Researcher: The target is the sulfur carrier protein ThiS from Bacteroidota: MELTINHTLRNFDVLPKTLEALIAMELPEKKKGIAVALNNRIIPQSFWAETILNNQDSILIITATQGG

The starting antibody Fv, with heavy (HC) and light (LC) chains each numbered sequentially, is: VH: QVQLVQSGAEVKKPGSSVKVSCKASGGSLDDPLLHWVRQAPGQGLEYLGYIVLGFGATNYNEKFKGRVTITADKSTSTAYMELSSLRSEDTAVYYCAREVYQPNIEDPLYWGQGTMVTVSS VL: DVVMTQSPLSLPVTLGQPASISCRSSQSLLGSNGLQNLYWFQQRPGQSPRRLIYKASNRDSGVPDRFSGSGSGTDFTLKISRVEAEDVGVYYCMQQLSLLVTFGQGTKLEIK

This is the structural model for those sequences.
């Protein structure tokens, strides 16, 4: 099972079930200040928990940079 | 229904800048993507870049990097595109287009009416 | 940069006859999920563009079924089974391998 995350192929024994689960694994401390695209479609954070991941999905994690 | 209303036509001199506005009504400006596209008279569509609404993250067509800046003001539901160092070949109709998130269908895409920018000496 | 090349650039068609527009990309538009990241737009004279086809072959809402898209990888086709007077305009293909997009040059469809 595999995903592409920020243009890098990642292999998984078992895929995270949802976009929320994946983001929790990749950025366990950061739920604010990010946007996520699934297959070139920005998914609002309120829909992450119900967004099911499939093999070979492409995810782009966009981190907002805060000054100071 | 989402409507995008753009600012009026502008006439600019070479070397100056233009800032085109795109105001959304009907729906939320926190939908994810707003794009800017231009079309020179008699020519095809040319992509400028996008802004991820809500976060302000932007990305631009390489051709326009250094000259284009895309911003948004959530309090007024308005996005902006500014193009600097204008040349005659920047004469075009500038369009904004907005994707609206829909969980069960392809995200609807809405277009502004276009803004004519004329660059002449 | 992904280059999109359309042919023909000018397409005169007799009313009621079929029309076919080709689009070729410099890179495969096949996503890792098996979807084709190719879109078709129509721009009628004096109007803003309108999406017709998404993901190579899916008609957008309100698009008549005489429009169809096909193709994969680097080669795509938009077909109009029976051209009507309101189909006059310019047709663009567009790629979205990433959040940045590029358009083809456009194909001007005219009634002869």
């Amino acid at each position: 099972m595999e995903l592409t995350i920020n243009h890098t192929l990642r292999n998984f024994d078992v895929l995270p079930k949802t976009l929320e689960a994946l983001i929790a694994m990749e950025l366990p401390e950061k739920k604010k200040g990010i946007a996520v695209a699934l297959n070139n479609r920005i998914i609002p954070q309120s829909f992450w928990a119900e967004t099911i991941l499939n093999n070979q999905d492409s995810i782009l994690i966009i981190t907002a940079t805060q000054g100071g | 229904q989402v409507q995008l209303v753009q600012s009026g036509a502008e006439v600019k001199k070479p070397g100056s800048s233009v800032k085109v506005s795109c105001k959304a009504s009907g729906g939320s400006l926190d939908d994810p993507l707003l794009h800017w596209v231009r079309q020179a008279p008699g020519q095809g569509l040319e992509y400028l870049g996008y802004i991820v609404l809500g976060f302000g993250a932007t990305n631009y067509n390489e051709k326009f990097k250094g000259r284009v800046t895309i911003t948004a003001d959530k309090s007024t539901s308005t996005a902006y595109m500014e193009l600097s160092s204008l040349r005659s070949e920047d004469t075009a109709v500038y369009y904004c287009a907005r994707e609206v998130y829909q969980p069960n269908i392809e995200d609807p895409l809405y277009w502004g009416q276009g803004t004519m920018v004329t660059v002449s000496s | 940069d992904v280059v999109m090349t359309q042919s023909p650039l000018s397409l005169p068609v007799t009313l009621g006859q079929p029309a076919s527009i080709s689009c070729r990309s410099s890179q495969s538009l096949l996503g890792s999920n098996g979807l084709q990241n190719l879109y078709w737009f129509q721009q009628r004279p004096g109007q803003s563009p309108r999406r017709l086809i998404y993901k190579a072959s899916n008609r957008d809402s309100g698009v008549p079924d005489r429009f169809s898209g096909s193709g994969s990888g680097t080669d795509f086709t938009l077909k109009i089974s029976r051209v009507e007077a309101e189909d006059v305009g310019v047709y663009y293909c567009m790629q979205q391998l990433s959040l940045l997009v590029t358009f083809g040059q456009g194909t001007k469809l005219e009634i002869k």

Modeller: Every structure and binding outcome here comes from prediction, not measurement.

Researcher: The first trial combines HC P32R, HC Y101H and LC S98A. Is this variant a stronger binder than the start?

Modeller: No, it is predicted to be far weaker. Originally, HC Pro32 rests against target Ile42, HC Tyr101 covers target Arg41, Ile43, Pose44 and Phe47, and LC Ser98 grazes target Asn40. The variant has no reliable bound arrangement, so contacts cannot single out a cause. The start remains the working design.

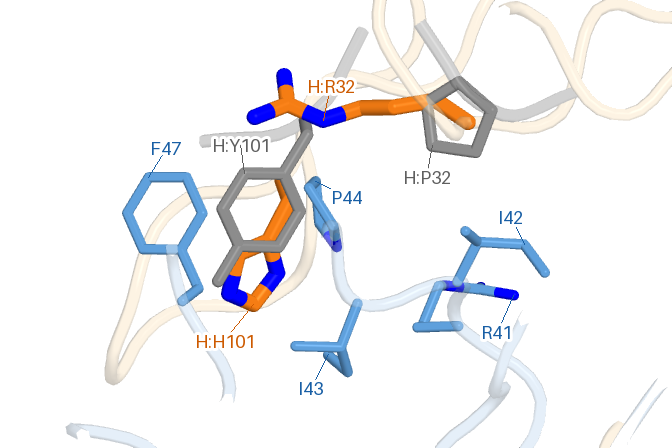
HC Y101H and P32R beside target Arg41 to Pro44 and Phe47, with old side chains gray, new ones orange and target residues blue. These views use one predicted model apiece and draw its polar contacts as dashes; some don't hold up in repeat predictions, and the text doesn't count them.

Researcher: Does HC Y101H with LC S98K and L99Y make a better or a worse binder?

Modeller: A far worse one in the prediction. Again the antibody cannot be placed with confidence. Both trials put a smaller, more polar ring at HC 101 in CDR-H3, where tyrosine contacts target Pro44 and Phe47. That makes histidine a suspect, though neither trial isolates it.

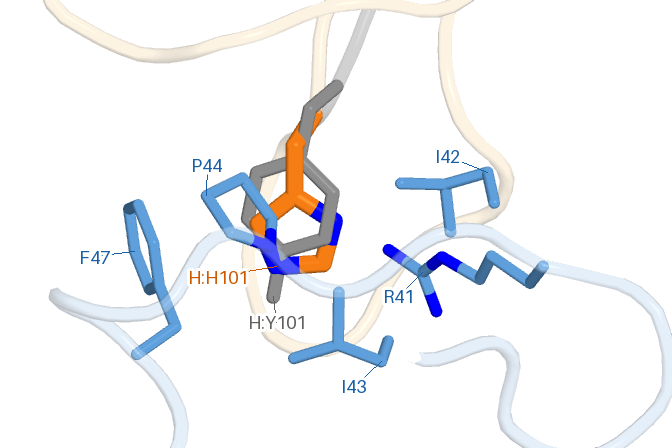
HC Y101H beside target Arg41 to Pro44 and Phe47.

Researcher: Does LC S32R, in CDR-L1, retain, exceed or fall short of the working design's binding?

Modeller: It is predicted to exceed it. Serine hydrogen-bonds to the backbone of target Gln56, whereas the longer, positive arginine forms a salt bridge with target Glu2 and lies against Leu9. LC Asn33 also gains a hydrogen bond to target Asn39 and contact with Gln56. The charge pairing plausibly drives the gain, and the mutation is kept.

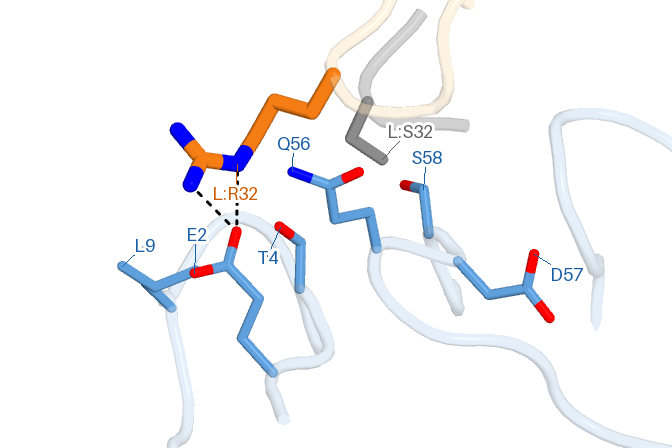
LC S32R with target Glu2, Thr4, Leu9 and Gln56.

Researcher: How does HC Y101F alter the interaction?

Modeller: It leaves predicted binding about the same. Phenylalanine covers target Arg41, Ile43, Pro44 and Phe47 just as tyrosine does, suggesting that the hydroxyl is dispensable. The working design keeps tyrosine.

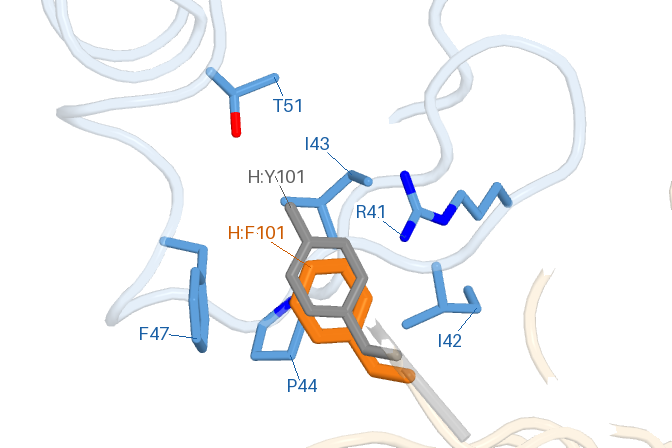
HC Y101F with target Arg41, Ile43, Pro44 and Phe47.

Researcher: Is the HC Y101M variant a stronger binder?

Modeller: No, it is modelled as far weaker. Methionine reaches target Arg41, Pro44 and Phe47 but misses Ile43, and LC Leu97 loses its backbone hydrogen bond to target Asn40. A flexible hydrophobic chain apparently cannot replace a broad, flat ring here.

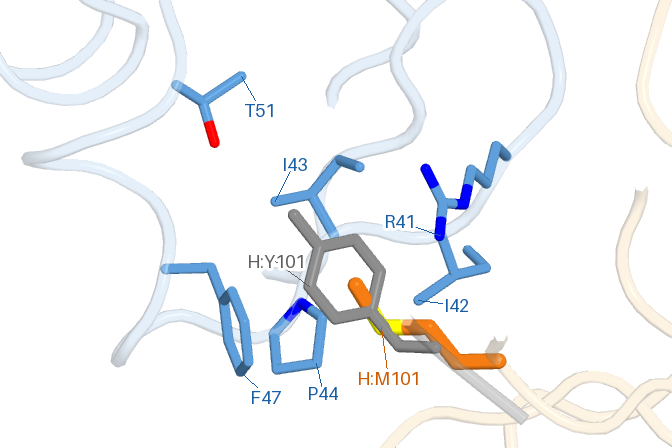
HC Y101M with target Arg41, Ile43, Pro44 and Phe47.

Researcher: Does HC F55N, in CDR-H2, make the binder better or worse?

Modeller: Better, by prediction. Phenylalanine lies across target Gly33, Ile34, Ala35, Ile62 and Ala64. Asparagine keeps only the Gly33 packing but hydrogen-bonds to the backbones of target Gly33 and Ile62. Its small amide seems to repay the lost packing by satisfying those backbone groups. It joins the working design.

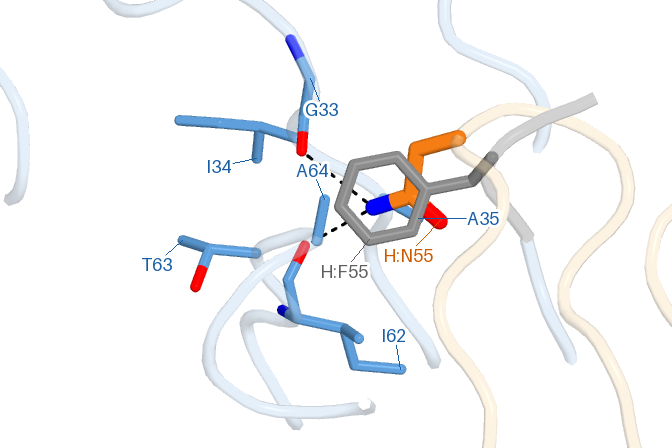
HC F55N with target Gly33 to Ala35 and Ile62 to Ala64.

Researcher: Do HC L29F, P32S and N55I together retain, exceed or fall short of that binding?

Modeller: They are predicted to exceed it, and all three carry forward. HC Ile55 trades the hydrogen bonds for packing against target Gly33, Ile34, Ala35, Ile62, Thr63 and Ala64. In CDR-H1, position 29 makes no lasting contact either way, and Ser32 only brushes target Ile42. Packing also fades between HC Val52 and target Ile42, LC Asn33 and target Gln56, and LC Gln96 and target Asn40. Isoleucine's fit may outweigh these losses, but its contribution is not isolated.

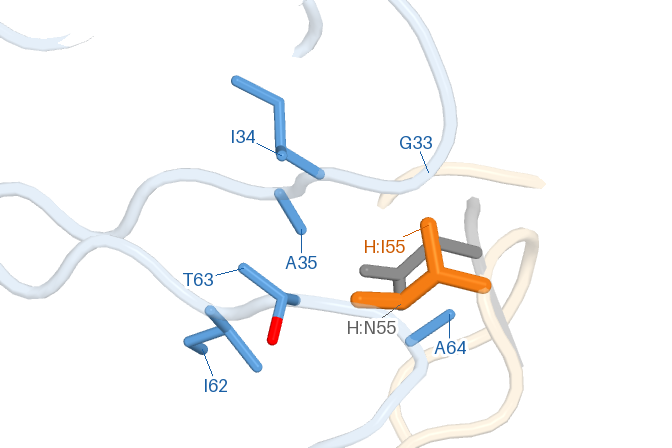
HC N55I with target Gly33 to Ala35 and Ile62 to Ala64.

Researcher: What does HC P108D do to the interaction?

Modeller: Computed binding is essentially unaltered. Neither residue at this CDR-H3 position keeps contact with the target, which may explain why the charge is tolerated. Proline stays.

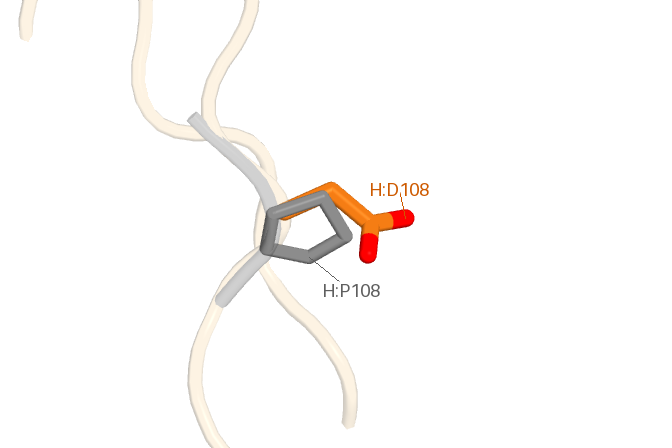
HC P108D, with no target residue close enough to draw.

Researcher: Is HC I55Y stronger than the working design?

Modeller: No, it is predicted to be weaker. Tyrosine keeps target Gly33, Ile34 and Ala35 but gives up Ile62, Thr63 and Ala64, although HC Val52 regains target Ile42. The compact, branched isoleucine seems better shaped to span both stretches.

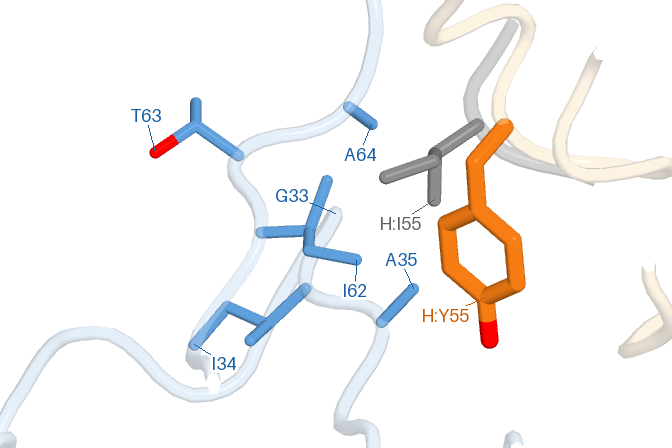
HC I55Y with target Gly33 to Ala35 and Ile62 to Ala64.

Researcher: Do HC N59Y, HC Q102D and LC L99W give a better or a worse binder?

Modeller: A far worse one, as modelled. In CDR-L3, Leu99 contacts target Asn40 and Leu60, and tryptophan adds Ala37, Ile42 and Gly68. HC Tyr59 newly grazes target Gly68, while HC Asp102 preserves the backbone hydrogen bond to target Arg41. However, hydrogen bonds vanish from HC Ile105 to target Arg41, LC Asn33 to target Asn39, and LC Gln96 to target Asn40. Added bulk may push this target loop away from its partners.

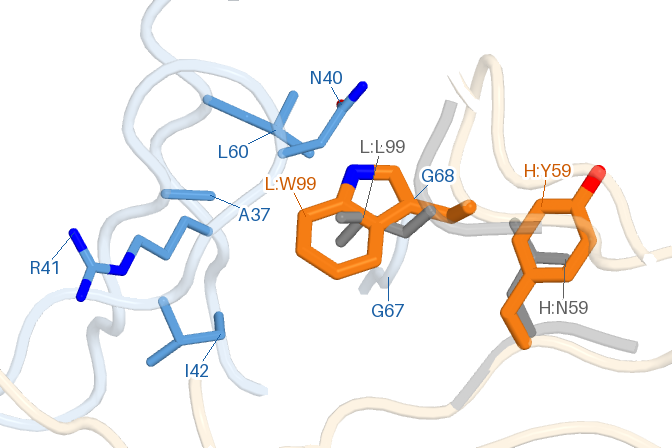
LC L99W and HC N59Y with target Ala37, Asn40, Ile42, Leu60 and Gly68.

Researcher: With HC I55F, HC Y101I and LC R32Y, does binding match, exceed or fall short of the working design's?

Modeller: It falls far short in the prediction. HC Phe55 keeps isoleucine's contacts, and HC Val52 gains target Ile42. But HC Ile101 loses target Ile43 and Phe47, and HC Ile105 loses its backbone bond to target Arg41. LC Tyr32 exchanges the salt bridge to target Glu2 for contact with Thr4. The missing ring and missing charge could both contribute.

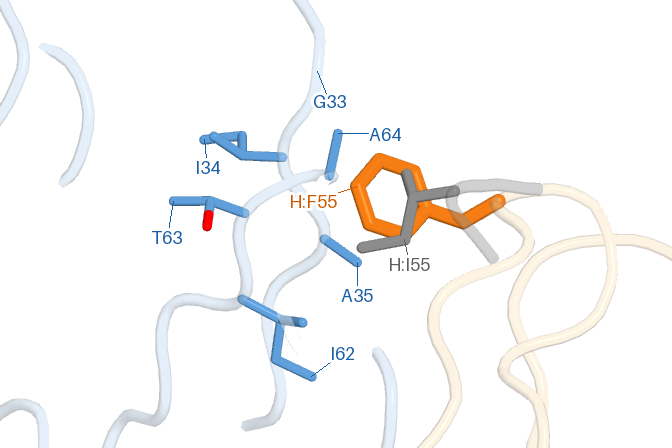
HC I55F with target Gly33 to Ala35 and Ile62 to Ala64.

Researcher: How do HC V52M, T58N and Y101V alter the interaction?

Modeller: The predicted interaction is greatly diminished. HC Met52 presses on target Ile42 and Ile62, which valine only skims, and HC 58 still has no steady contact. HC Val101 keeps target Pro44 and Phe47 but loses Arg41 and Ile43, while HC Ile55 loses target Thr63. Removing the ring is the likeliest cause, given HC Y101M, though the other mutations may matter.

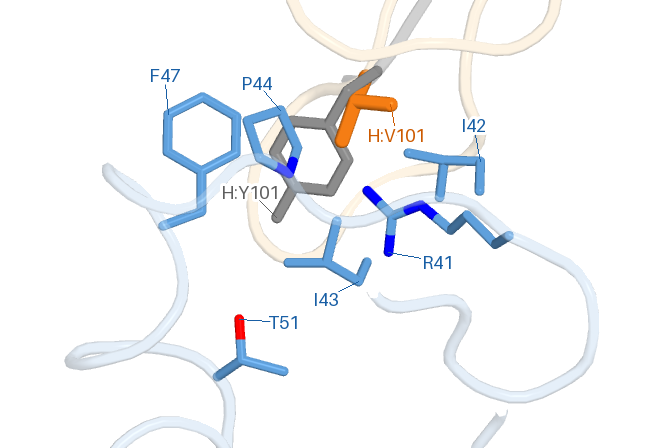
HC Y101V with target Arg41, Ile43, Pro44 and Phe47.

Researcher: Is the LC L99D variant a stronger binder?

Modeller: No, it is expected to be weaker. Aspartate keeps target Leu60 but loses leucine's packing against Asn40, even as LC Gln96 gains packing there. Placing a charge against the target's hydrophobic Leu60 is probably costly.

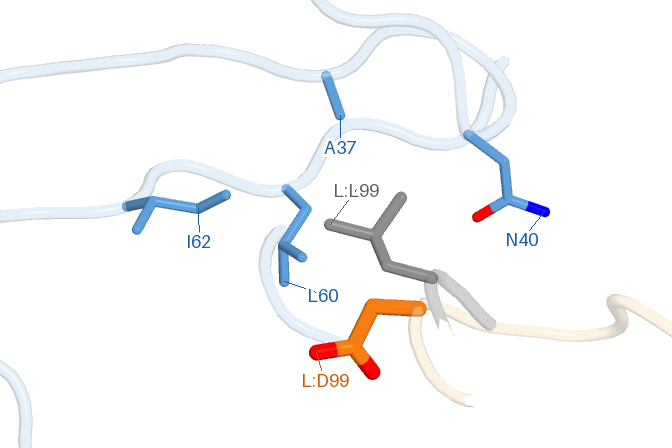
LC L99D with target Ala37, Asn40, Leu60 and Ile62.

Researcher: Does HC A57T, in CDR-H2, make the binder better or worse?

Modeller: Neither; predicted binding stays comparable. Alanine hardly reaches target Ile62 and Thr63, whereas threonine sits against Ile62 and hydrogen-bonds to the Thr63 backbone. The contacts do not explain the lack of gain. Alanine stays.

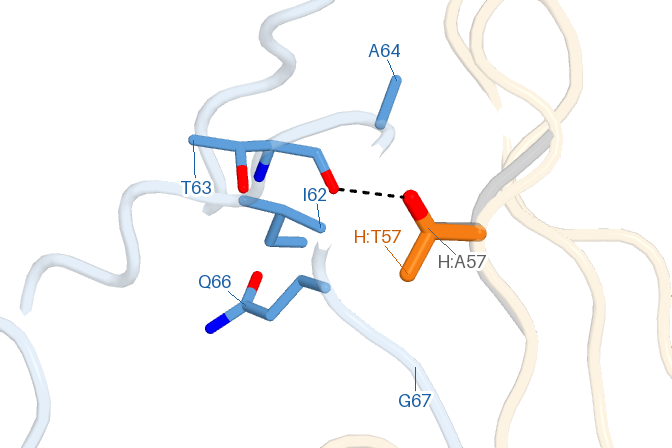
HC A57T with target Ile62, Thr63 and Ala64.

Researcher: Does HC N59Q with LC N37D and L99P retain, exceed or fall short of the working design's binding?

Modeller: It is computed to fall short. HC 59 still makes no steady contact. LC Asp37 turns a glancing contact with target Asn40 into a hydrogen bond, and neighbouring CDR-L1 residues gain packing on target Leu9, Asn39 and Gln56. LC Pro99, however, keeps target Leu60 and loses Asn40, as aspartate does. That loss, or proline's constrained backbone, may outweigh the gains.

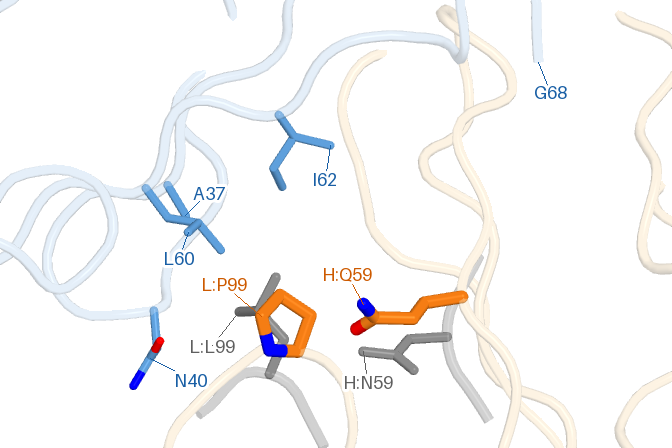
LC L99P and HC N59Q with target Ala37, Asn40, Leu60 and Gly68.

Researcher: What do LC R32N, N33H and L99Q do to the interaction?

Modeller: They diminish it in the prediction. LC Asn32 replaces the salt bridge to target Glu2 with hydrogen bonds to Asn39 and the Gln56 backbone. LC His33 leaves target Asn39 to touch Gln56 and bond with Asp57. LC Gln99 only brushes target Ala37, Asn40 and Leu60. LC Gln96 also loses its backbone bond to target Asn40, and HC Ile55 loses target Thr63. The new polar contacts apparently fail to compensate.

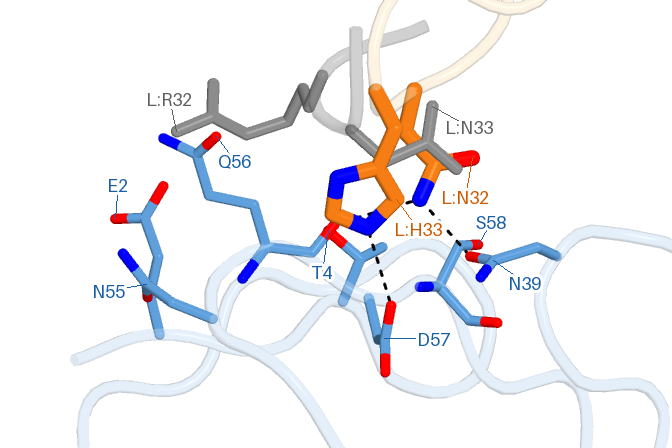
LC R32N and N33H with target Glu2, Asn39, Gln56 and Asp57.

Researcher: Is the variant with HC D31F, S32Y and A57S stronger?

Modeller: No, it is modelled as weaker. HC Asp31 rests on target Pro44, whereas phenylalanine merely skims it, along with Ile34, Ala35 and Ile42. HC 32 and 57 remain marginal contacts, and HC Ile55 loses target Thr63. The larger CDR-H1 rings seem to find nowhere snug to sit.

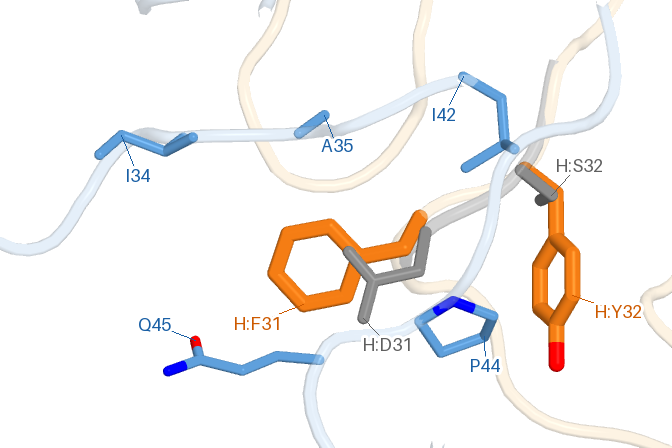
HC D31F and S32Y with target Ile34, Ala35, Ile42 and Pro44.

Researcher: Does HC V52F give a better or a worse binder?

Modeller: A worse one, by prediction. Valine lightly touches target Ala35, Ile42 and Ile62. Phenylalanine settles against the first two, but HC Ile55 loses target Ile34, so the ring may crowd its CDR-H2 neighbour.

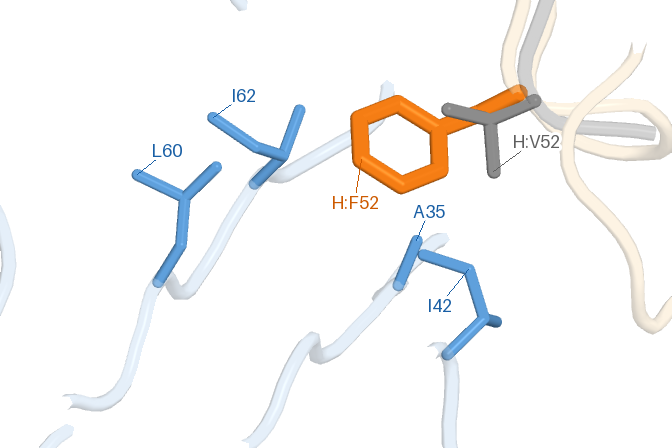
HC V52F with target Ala35, Ile42, Leu60 and Ile62.

Researcher: Which design is best overall?

Modeller: The one carrying LC S32R and HC L29F, P32S and F55I, which is predicted to bind far better than the start: VH: QVQLVQSGAEVKKPGSSVKVSCKASGGSFDDSLLHWVRQAPGQGLEYLGYIVLGIGATNYNEKFKGRVTITADKSTSTAYMELSSLRSEDTAVYYCAREVYQPNIEDPLYWGQGTMVTVSS VL: DVVMTQSPLSLPVTLGQPASISCRSSQSLLGRNGLQNLYWFQQRPGQSPRRLIYKASNRDSGVPDRFSGSGSGTDFTLKISRVEAEDVGVYYCMQQLSLLVTFGQGTKLEIK

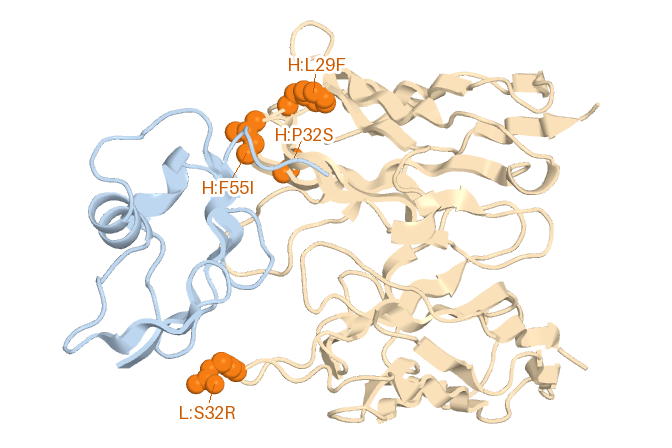
The final complex, with the target pale blue, the binder pale orange and side chains that differ from the start as orange spheres.

Researcher: What does this target want from a binder?

Modeller: The predictions favor an intact hydrogen-bond network around the target loop from Asn39 to Arg41. LC Asn33 bonds to target Asn39, LC Gln96 and Leu97 make backbone bonds to target Asn40, and HC Gln102 and Ile105 do likewise to target Arg41, which also pairs with HC Asp107. Next door, HC Leu33 covers target Ile42.

Around that core, they favor tyrosine or phenylalanine at HC 101, arginine at LC 32 facing target Glu2, and leucine at LC 99. At HC 55 they prefer isoleucine for packing, or asparagine for backbone bonds, over an aromatic ring. They disfavor non-aromatic residues at HC 101, aspartate at LC 99 and phenylalanine at HC 52, along with combinations that add contacts at the expense of the loop's hydrogen bonds.